Substitutions in a nanobody designed against the terminase small subunit

The starting design is a 122-residue nanobody (VHH) modelled against a helical surface of the terminase small subunit, with CDR3 supplying most of the interface. All structures and binding effects described here are computational predictions, not experimental results.

Target sequence: MSEVTELENQKDQYKELIATRDAIKRLESNPDFKKVIIDQYCIKECARYIGVAGDPAVSKEDRDLALEMGKAGQHLKRWLNVSIRMGDHAENELPELENAITEVQSQSGE

Starting nanobody sequence: QVQLQESGGGSVQAGGSLKLSCAASGRTLSFYAIGWFRQAPGQDREFVATIGRRGGTYYADSVKGRFTISRDNAKNTGYLQMNSLKPEDTAVYYCAAGLLFLPDGEAITEYWGQGTQVTVSS

The predicted pose of the binder on its target:
Amino acid sequence: MSEVTELENQKDQYKELIATRDAIKRLESNPDFKKVIIDQYCIKECARYIGVAGDPAVSKEDRDLALEMGKAGQHLKRWLNVSIRMGDHAENELPELENAITEVQSQSGE
Amino acid sequence: QVQLQESGGGSVQAGGSLKLSCAASGRTLSFYAIGWFRQAPGQDREFVATIGRRGGTYYADSVKGRFTISRDNAKNTGYLQMNSLKPEDTAVYYCAAGLLFLPDGEAITEYWGQGTQVTVSS
């Protein structure tokens, strides 16, 4: 019971990872997402902040803030990439997880 | 729950070897991937090695060729063999078990051990 329940919870988590990957792929195929979020925010706006972070005429406090703002786009791009790879990996491992569930169920007579 | 307990840490001279163990209780480890991570004082926790449920292994570049991860599901234990140790390997080493580990150490970890100190003197 609890062992089967744990494996079924893992299966649900794998399905959530796969669904997130698919949703991200749909977002990436949307021209407005690519233009506004990826090109304008993650690349152009963050590059502008990196320029501010390197400007000696700007106060240290404002340079430090600009550096953190400039990193934000790369953090988002990394999270998107990792989430896609997590979904791909979950999809590849799902058959083994389903086999494990079947094996445990056959041991319990279910 | 899974409770993880690391053992096998200690002090060695550079070039020496240690074998860490990660014993699990509460549930079988065979349902999880196993990872080793380490943290030196004042630094972020760093990926070291992972072994999947089917035995596929991946290592951080800094330890490839020197460290070997393994698992013995019958003993409900994971292992990290550390050879050719260097002072920069000094850290608290943590065992983790989780749903999924990517080859580069990105992971969905569910359970962590409390850590075991490894100190490598020059």
């Amino acid at each position: 019971m609890s062992e089967v329940t744990e494996l079924e919870n893992q299966k649900d988590q794998y399905k959530e990872l796969i669904a997130t990957r698919d949703a991200i792929k749909r977002l990436e195929s949307n021209p407005d997402f690519k233009k506004v979020i990826i090109d304008q925010y993650c690349i152009k706006e963050c590059a502008r902040y990196i320029g501010v972070a390197g400007d000696p005429a700007v106060s240290k406090e404002d340079r430090d803030l600009a550096l953190e703002m400039g990193k934000a786009g790369q953090h988002l791009k990394r999270w998107l990439n990792v989430s896609i790879r997590m979904g791909d990996h979950a999809e590849n491992e799902l058959p083994e997880l389903e086999n494990a569930i079947t094996e445990v169920q056959s041991q319990s007579g279910e | 729950q899974v409770q993880l307990q690391e053992s096998g840490g200690g002090s060695v001279q550079a070039g020496g070897s240690l074998k860490l163990s990660c014993a699990a209780s509460g549930r079988t480890l065979s349902f999880y991937a196993i990872g080793w991570f380490r943290q030196a004082p004042g630094q972020d926790r760093e990926f070291v090695a992972t072994i999947g449920r089917r035995g596929g292994t991946y290592y951080a570049d800094s330890v490839k060729g020197r460290f070997t991860i393994s698992r013995d599901n019958a003993k409900n234990t994971g292992y990290l063999q550390m050879n050719s140790l260097k002072p920069e390997d000094t850290a608290v080493y943590y065992c983790a078990a989780g749903l999924l580990f990517l080859p580069d150490g990105e992971a969905i970890t569910e359970y962590w051990g409390q850590g075991t100190q490894v100190t490598v003197s020059s």

Numbering runs sequentially along each chain and follows no antibody scheme. In CDR3, L99 lies against target Q10, Q13 and Y14, while L100, L102 and I108 gather around target M86. Binder D104 and E106 form salt bridges with target R85 and R78, respectively. F31 in CDR1 rests on target E3 and L7, and R54 in CDR2 pairs with target E96. Each trial modifies the best design so far, called the parent, and substitutions carry forward only if the variant scores above it.

Trial 1 makes L100→K in CDR3 and scores below the parent. The leucine packs against target M86 and H89, whereas the lysine variant cannot be placed with confidence. A charged side chain is probably costly to bury on this largely nonpolar patch.

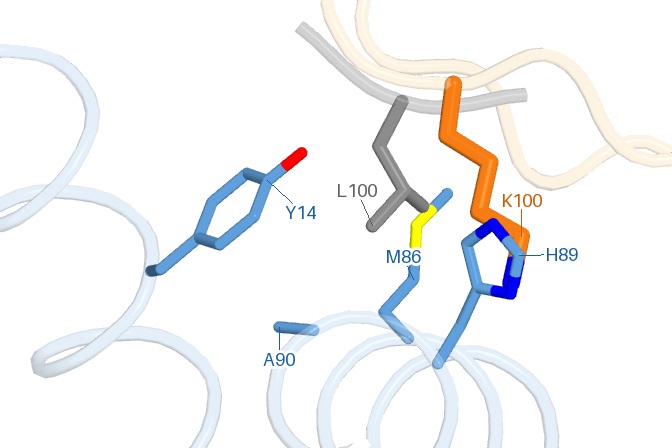
L100→K laid onto the parent's pose, with the old side chain gray, the new one orange, and target Y14, M86, H89 and A90 blue. Only one of the repeated predictions is pictured each time, with dashes for its possible hydrogen bonds; only those that persist from model to model count as bonds in the text.

In trial 2, R53→Y in CDR2 scores about level with the parent. The arginine only grazes target Q10, E96 and L97, which may leave little to lose at this stage. The tyrosine variant has no reliable pose to interpret, and R53 stays.

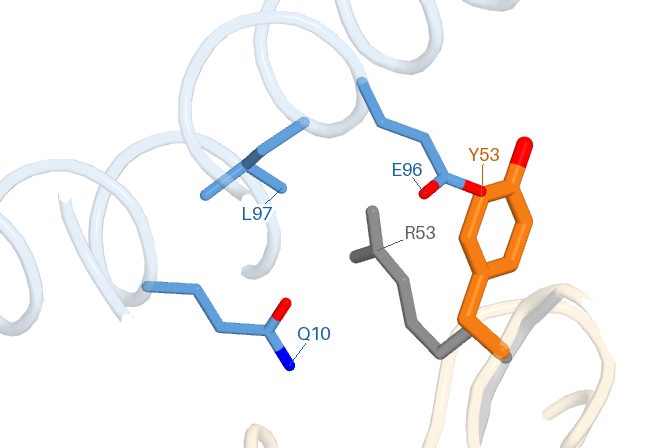
R53→Y laid onto the parent's pose, near target Q10, E96 and L97.

Trial 3, L100→M, scores above the parent. Methionine keeps the leucine's contacts with target M86 and H89 and also reaches Y14, L17 and A90, linking two helical stretches far apart in sequence. Lysine is also long and flexible, so the advantage seems to lie in combining reach with a nonpolar surface. M100 is carried forward.

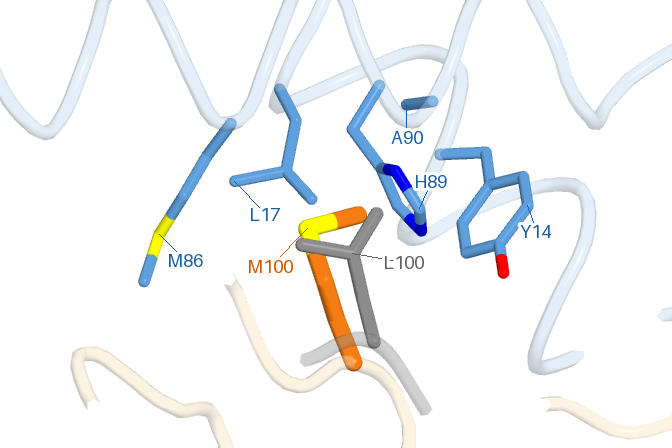
L100→M among target Y14, L17, M86, H89 and A90.

Trial 4 introduces E110→W in CDR3 and scores below the parent. The glutamate sits near target E6, an apparently unfavorable meeting of like charges. Tryptophan removes the charge, but its large ring may be hard to accommodate, although the variant's placement is too uncertain to confirm this.

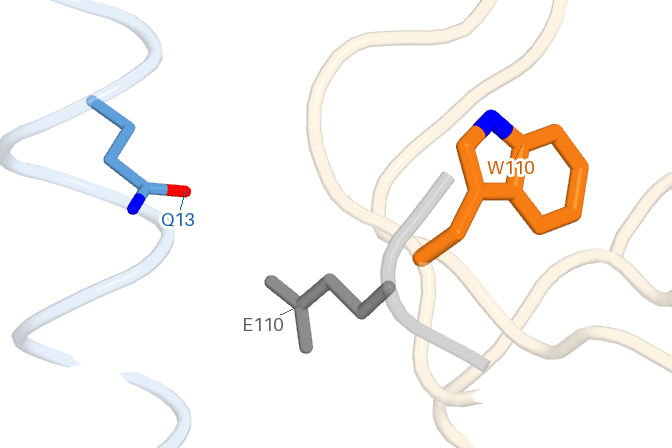
E110→W with target Q13.

With L99→G in CDR3, trial 5 scores far below the parent. The leucine covers target Q10, Q13 and Y14, and no dependable pose emerges without it. Glycine removes that packing surface and loosens the backbone next to binder M100, and either effect could contribute.

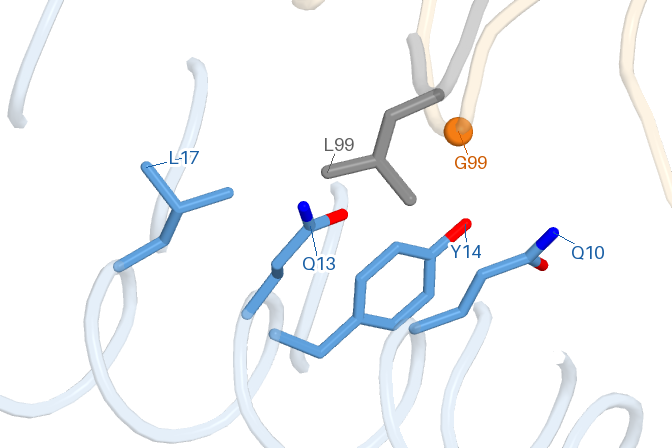
L99→G beside target Q10, Q13, Y14 and L17.

Trial 6, L102→E in CDR3, scores far below the parent. The leucine lies against target R85, M86 and H89. Glutamate could in principle pair with R85, but the variant finds no convincing position on the target. The site appears to need nonpolar contact with the methionine, the histidine ring and the arginine's hydrocarbon stem more than it needs another charge.

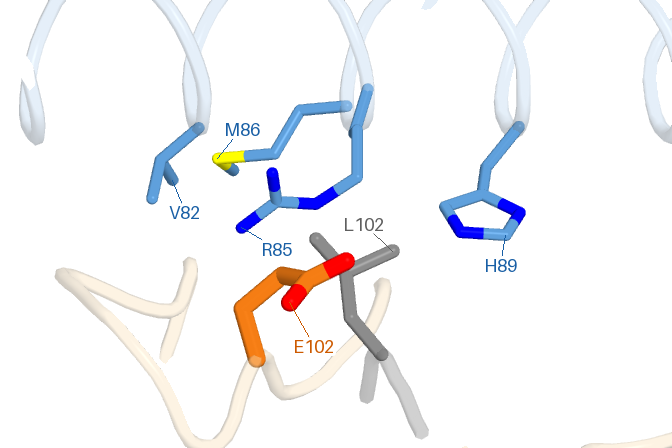
L102→E with target V82, R85, M86 and H89.

In trial 7, D104→E in CDR3 scores about the same as the parent. Both acids form a salt bridge with target R85, whose flexible side chain can presumably adjust to an extra methylene group in its partner. The parent keeps D104.

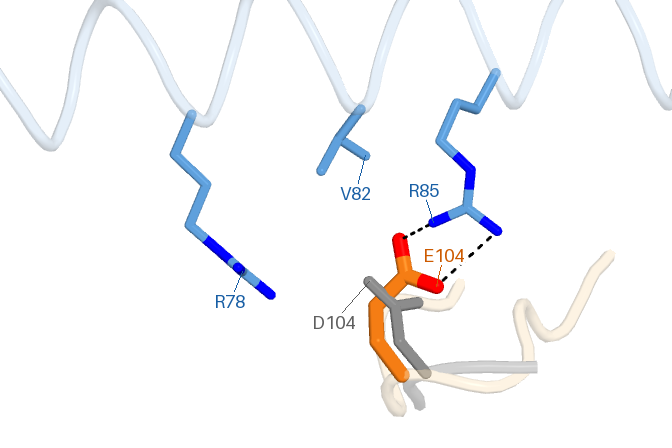
D104→E near target R78, V82 and R85.

Trial 8 makes E110→L and scores on a par with the parent. Leucine removes the like-charge pairing with target E6 but only brushes that residue, and binder F31 loses the packing it has against E6 in the parent. Together with the tryptophan result, this suggests that the repulsion is no great burden, or that relieving it brings offsetting losses. E110 remains.

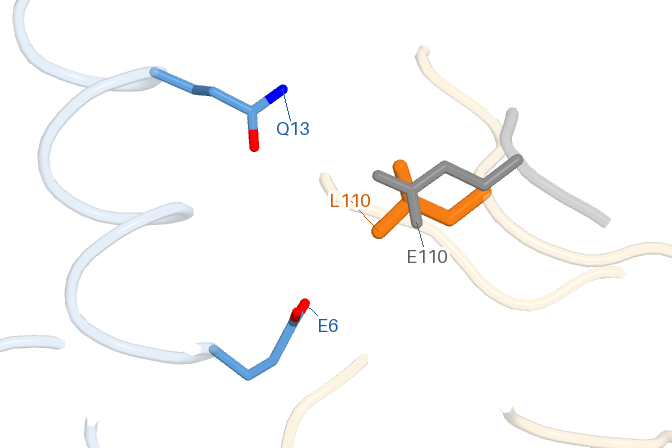
E110→L with target E6 and Q13.

Trial 9, L99→Y, scores below the parent. The leucine's fit against target Q10, Q13 and Y14 gives way to an uncertain pose. Since glycine also loses here, and by more, the site seems to favor a medium-sized aliphatic side chain over either a gap or a larger ring with a polar tip.

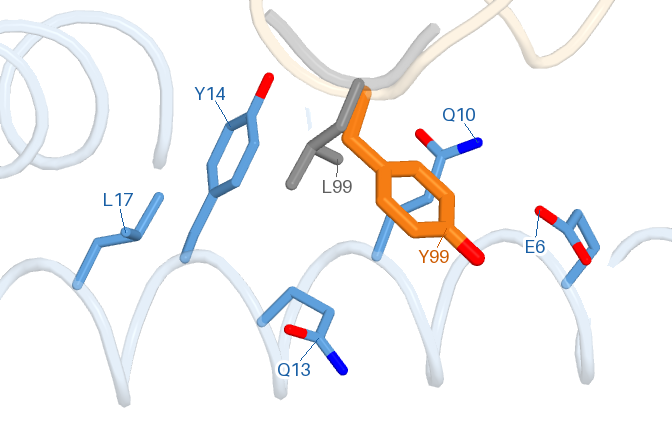
L99→Y beside target E6, Q10, Q13, Y14 and L17.

Trial 10 introduces R54→F in CDR2 and scores above the parent. The arginine packs against target E96 and forms a salt bridge with it. Phenylalanine gives up the bridge but spreads across target E93, E96 and L97. Although this stretch is acidic, the leucine and the glutamates' methylene groups offer nonpolar surface, and covering it is plausibly worth more than the ion pair. F54 joins the parent.

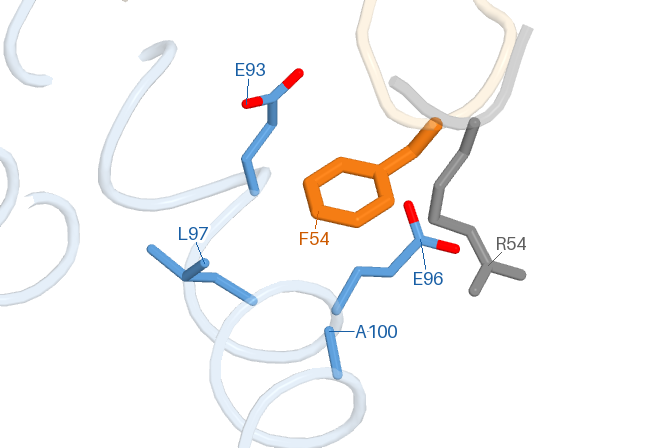
R54→F with target E93, E96, L97 and A100.

Trial 11 combines R53→S with F54→Y and scores far below the parent. In this parent, R53 donates hydrogen bonds to target Q10 and Y14, while F54 covers target E93, E96 and L97. The variant has no trustworthy pose. Serine is probably too short to replace the arginine's bonds, and tyrosine adds a hydroxyl to a packed ring, but their effects cannot be separated.

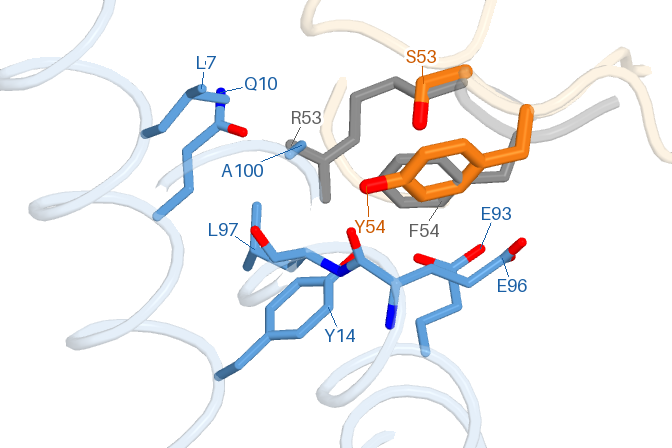
R53→S and F54→Y laid onto the parent's pose, with target Q10, Y14, E93, E96 and L97.

Trial 12 pairs Y32→N in CDR1 with F54→Y and scores below the parent. Y32 lightly touches target E6 and Q10, whereas asparagine makes no lasting contact. Y54 keeps target E96 and L97 but trades E93 for A100. Both variants carrying Y54 fall behind, which casts doubt on the hydroxyl, though neither tests it alone.

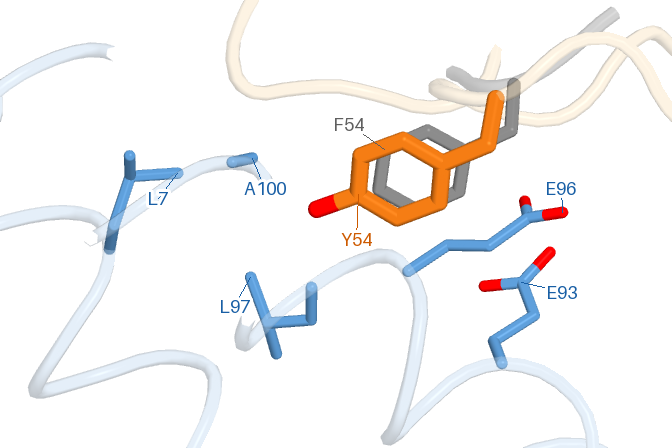
F54→Y near target L7, E93, E96, L97 and A100.

In trial 13, A107→G in CDR3 scores above the parent. Both residues only skim target M86, so direct contact does not explain the result. Elsewhere, binder M100 regains its packing against target L17, seen in trial 3 but absent from the immediate parent's model. Glycine may let the loop settle more closely around its packing residues. G107 is retained.

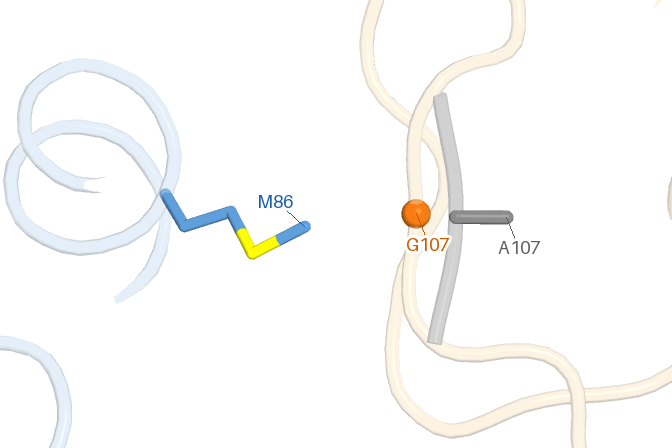
A107→G beside target M86.

Trial 14 makes G107→F and I108→L and scores far below the parent. Despite its size, phenylalanine makes only marginal contact with target M86. The isoleucine packs against target L17 and M86, but leucine keeps only M86. Binder M100 also loses target L17, and binder L102 loses target H89. Added bulk, altered branching or both appear to disturb the CDR3 cluster as a whole.

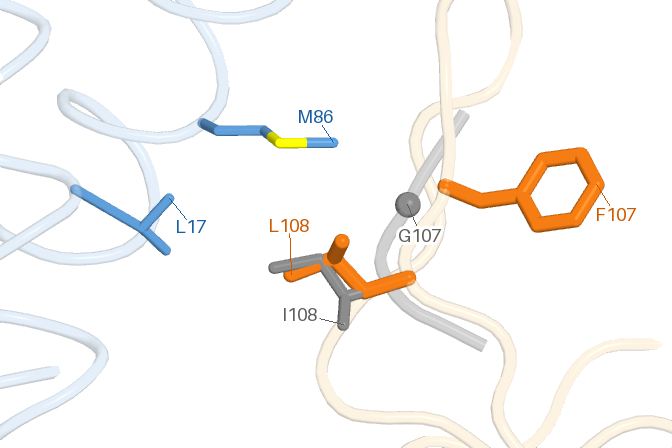
G107→F and I108→L with target L17 and M86.

With T28→A and F31→L in CDR1, trial 15 scores above the parent. The threonine's faint contact with target E3 disappears. Leucine does what phenylalanine did, packing against target E3, E6 and L7 and making a backbone hydrogen bond to Q10. These nearly unchanged contacts do not account for the gain, and neither substitution can be credited alone. Both are carried forward.

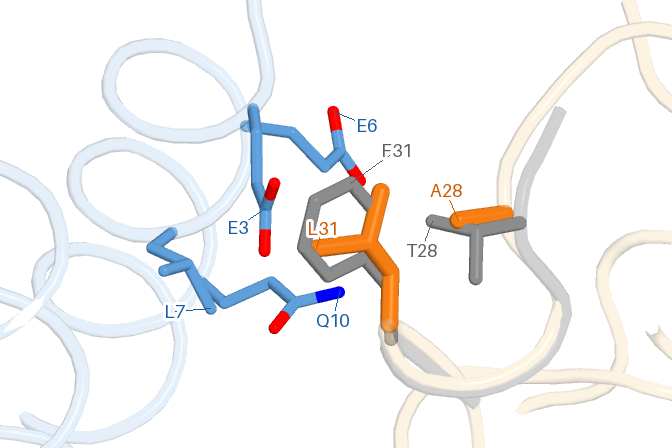
T28→A and F31→L near target E3, E6, L7 and Q10.

Trial 16, F101→S in CDR3, scores below the parent. Neither side chain does more than graze target H89, yet the neighbors suffer: binder M100 and I108 both lose target L17, and binder L102 loses target R85. The phenylalanine probably supports the loop shape that presents these residues to the target.

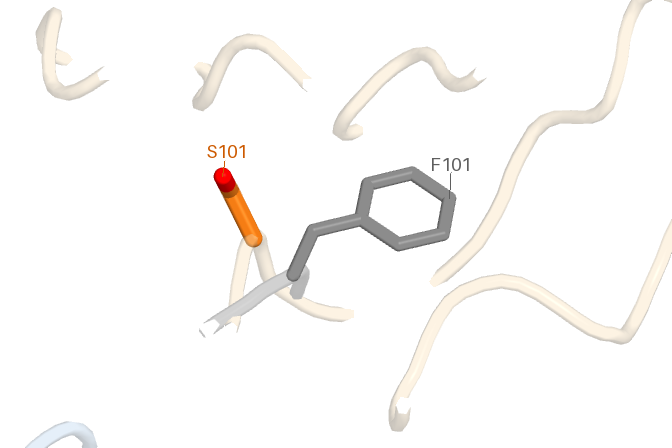
F101→S, with no target residue close enough to be drawn.

Trial 17 combines L31→N with D104→E and scores below the parent. Asparagine keeps the contact with target L7 and the backbone bond to Q10, but exchanges packing on E3 and E6 for a hydrogen bond to E3. Binder Y32 gains packing and a hydrogen bond with target E6, while binder R53 loses its bond to target Y14. E104 preserves the bridge to target R85 and was neutral alone in trial 7, so L31→N is the likelier cause, its new polar contacts apparently failing to repay what is lost.

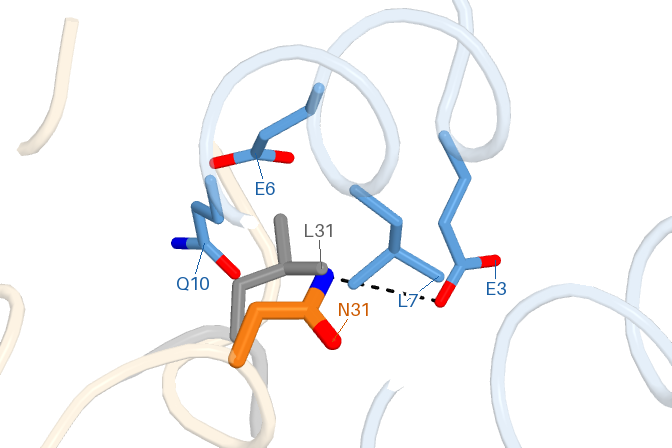
L31→N with target E3, E6, L7 and Q10.

The best design overall comes from trial 15 and carries T28→A, F31→L, R54→F, L100→M and A107→G. It scores far above the starting design, and its interface is predicted with moderate confidence.

Final nanobody sequence: QVQLQESGGGSVQAGGSLKLSCAASGRALSLYAIGWFRQAPGQDREFVATIGRFGGTYYADSVKGRFTISRDNAKNTGYLQMNSLKPEDTAVYYCAAGLMFLPDGEGITEYWGQGTQVTVSS

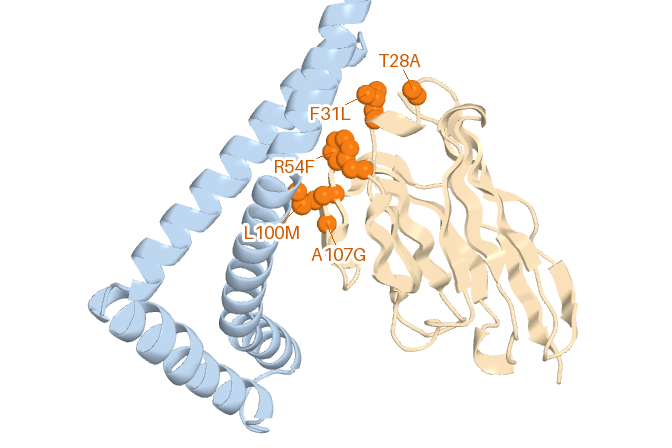
The final complex, with the target pale blue, the binder pale orange and the side chains that differ from the start as orange spheres.

Against this target, the predictions favor a nonpolar CDR3 core covering target Y14, L17, M86 and H89. Binder position 99 does best with a medium-sized aliphatic side chain, 100 with the long, uncharged methionine, and 102 with leucine rather than an acid. I108 completes the cluster, which appears to benefit from an aromatic residue at 101 and glycine at 107, although both scarcely meet the target. On the flanks, the favored residues are phenylalanine at 54, across target E93, E96 and L97, and leucine at 31, across target E3, E6 and L7, the latter tested together with alanine at 28.

Polar contacts surround this core in the final model. Binder R53 hydrogen-bonds to target Q10 and Y14, and binder R27, D104 and E106 form salt bridges with target E6, R85 and R78, respectively. Either acid serves at 104, while 27 and 106 are untested. The predictions disfavor the charged residues tried at 100 and 102, glycine or tyrosine at 99, serine at 101, tryptophan at 110 and probably asparagine at 31. They also disfavor F107 combined with L108, and Y54 combined with S53 or N32. Although the target surface is rich in charged residues, predicted binding seems to depend chiefly on well-fitted nonpolar side chains and on the loop shape that holds them in place.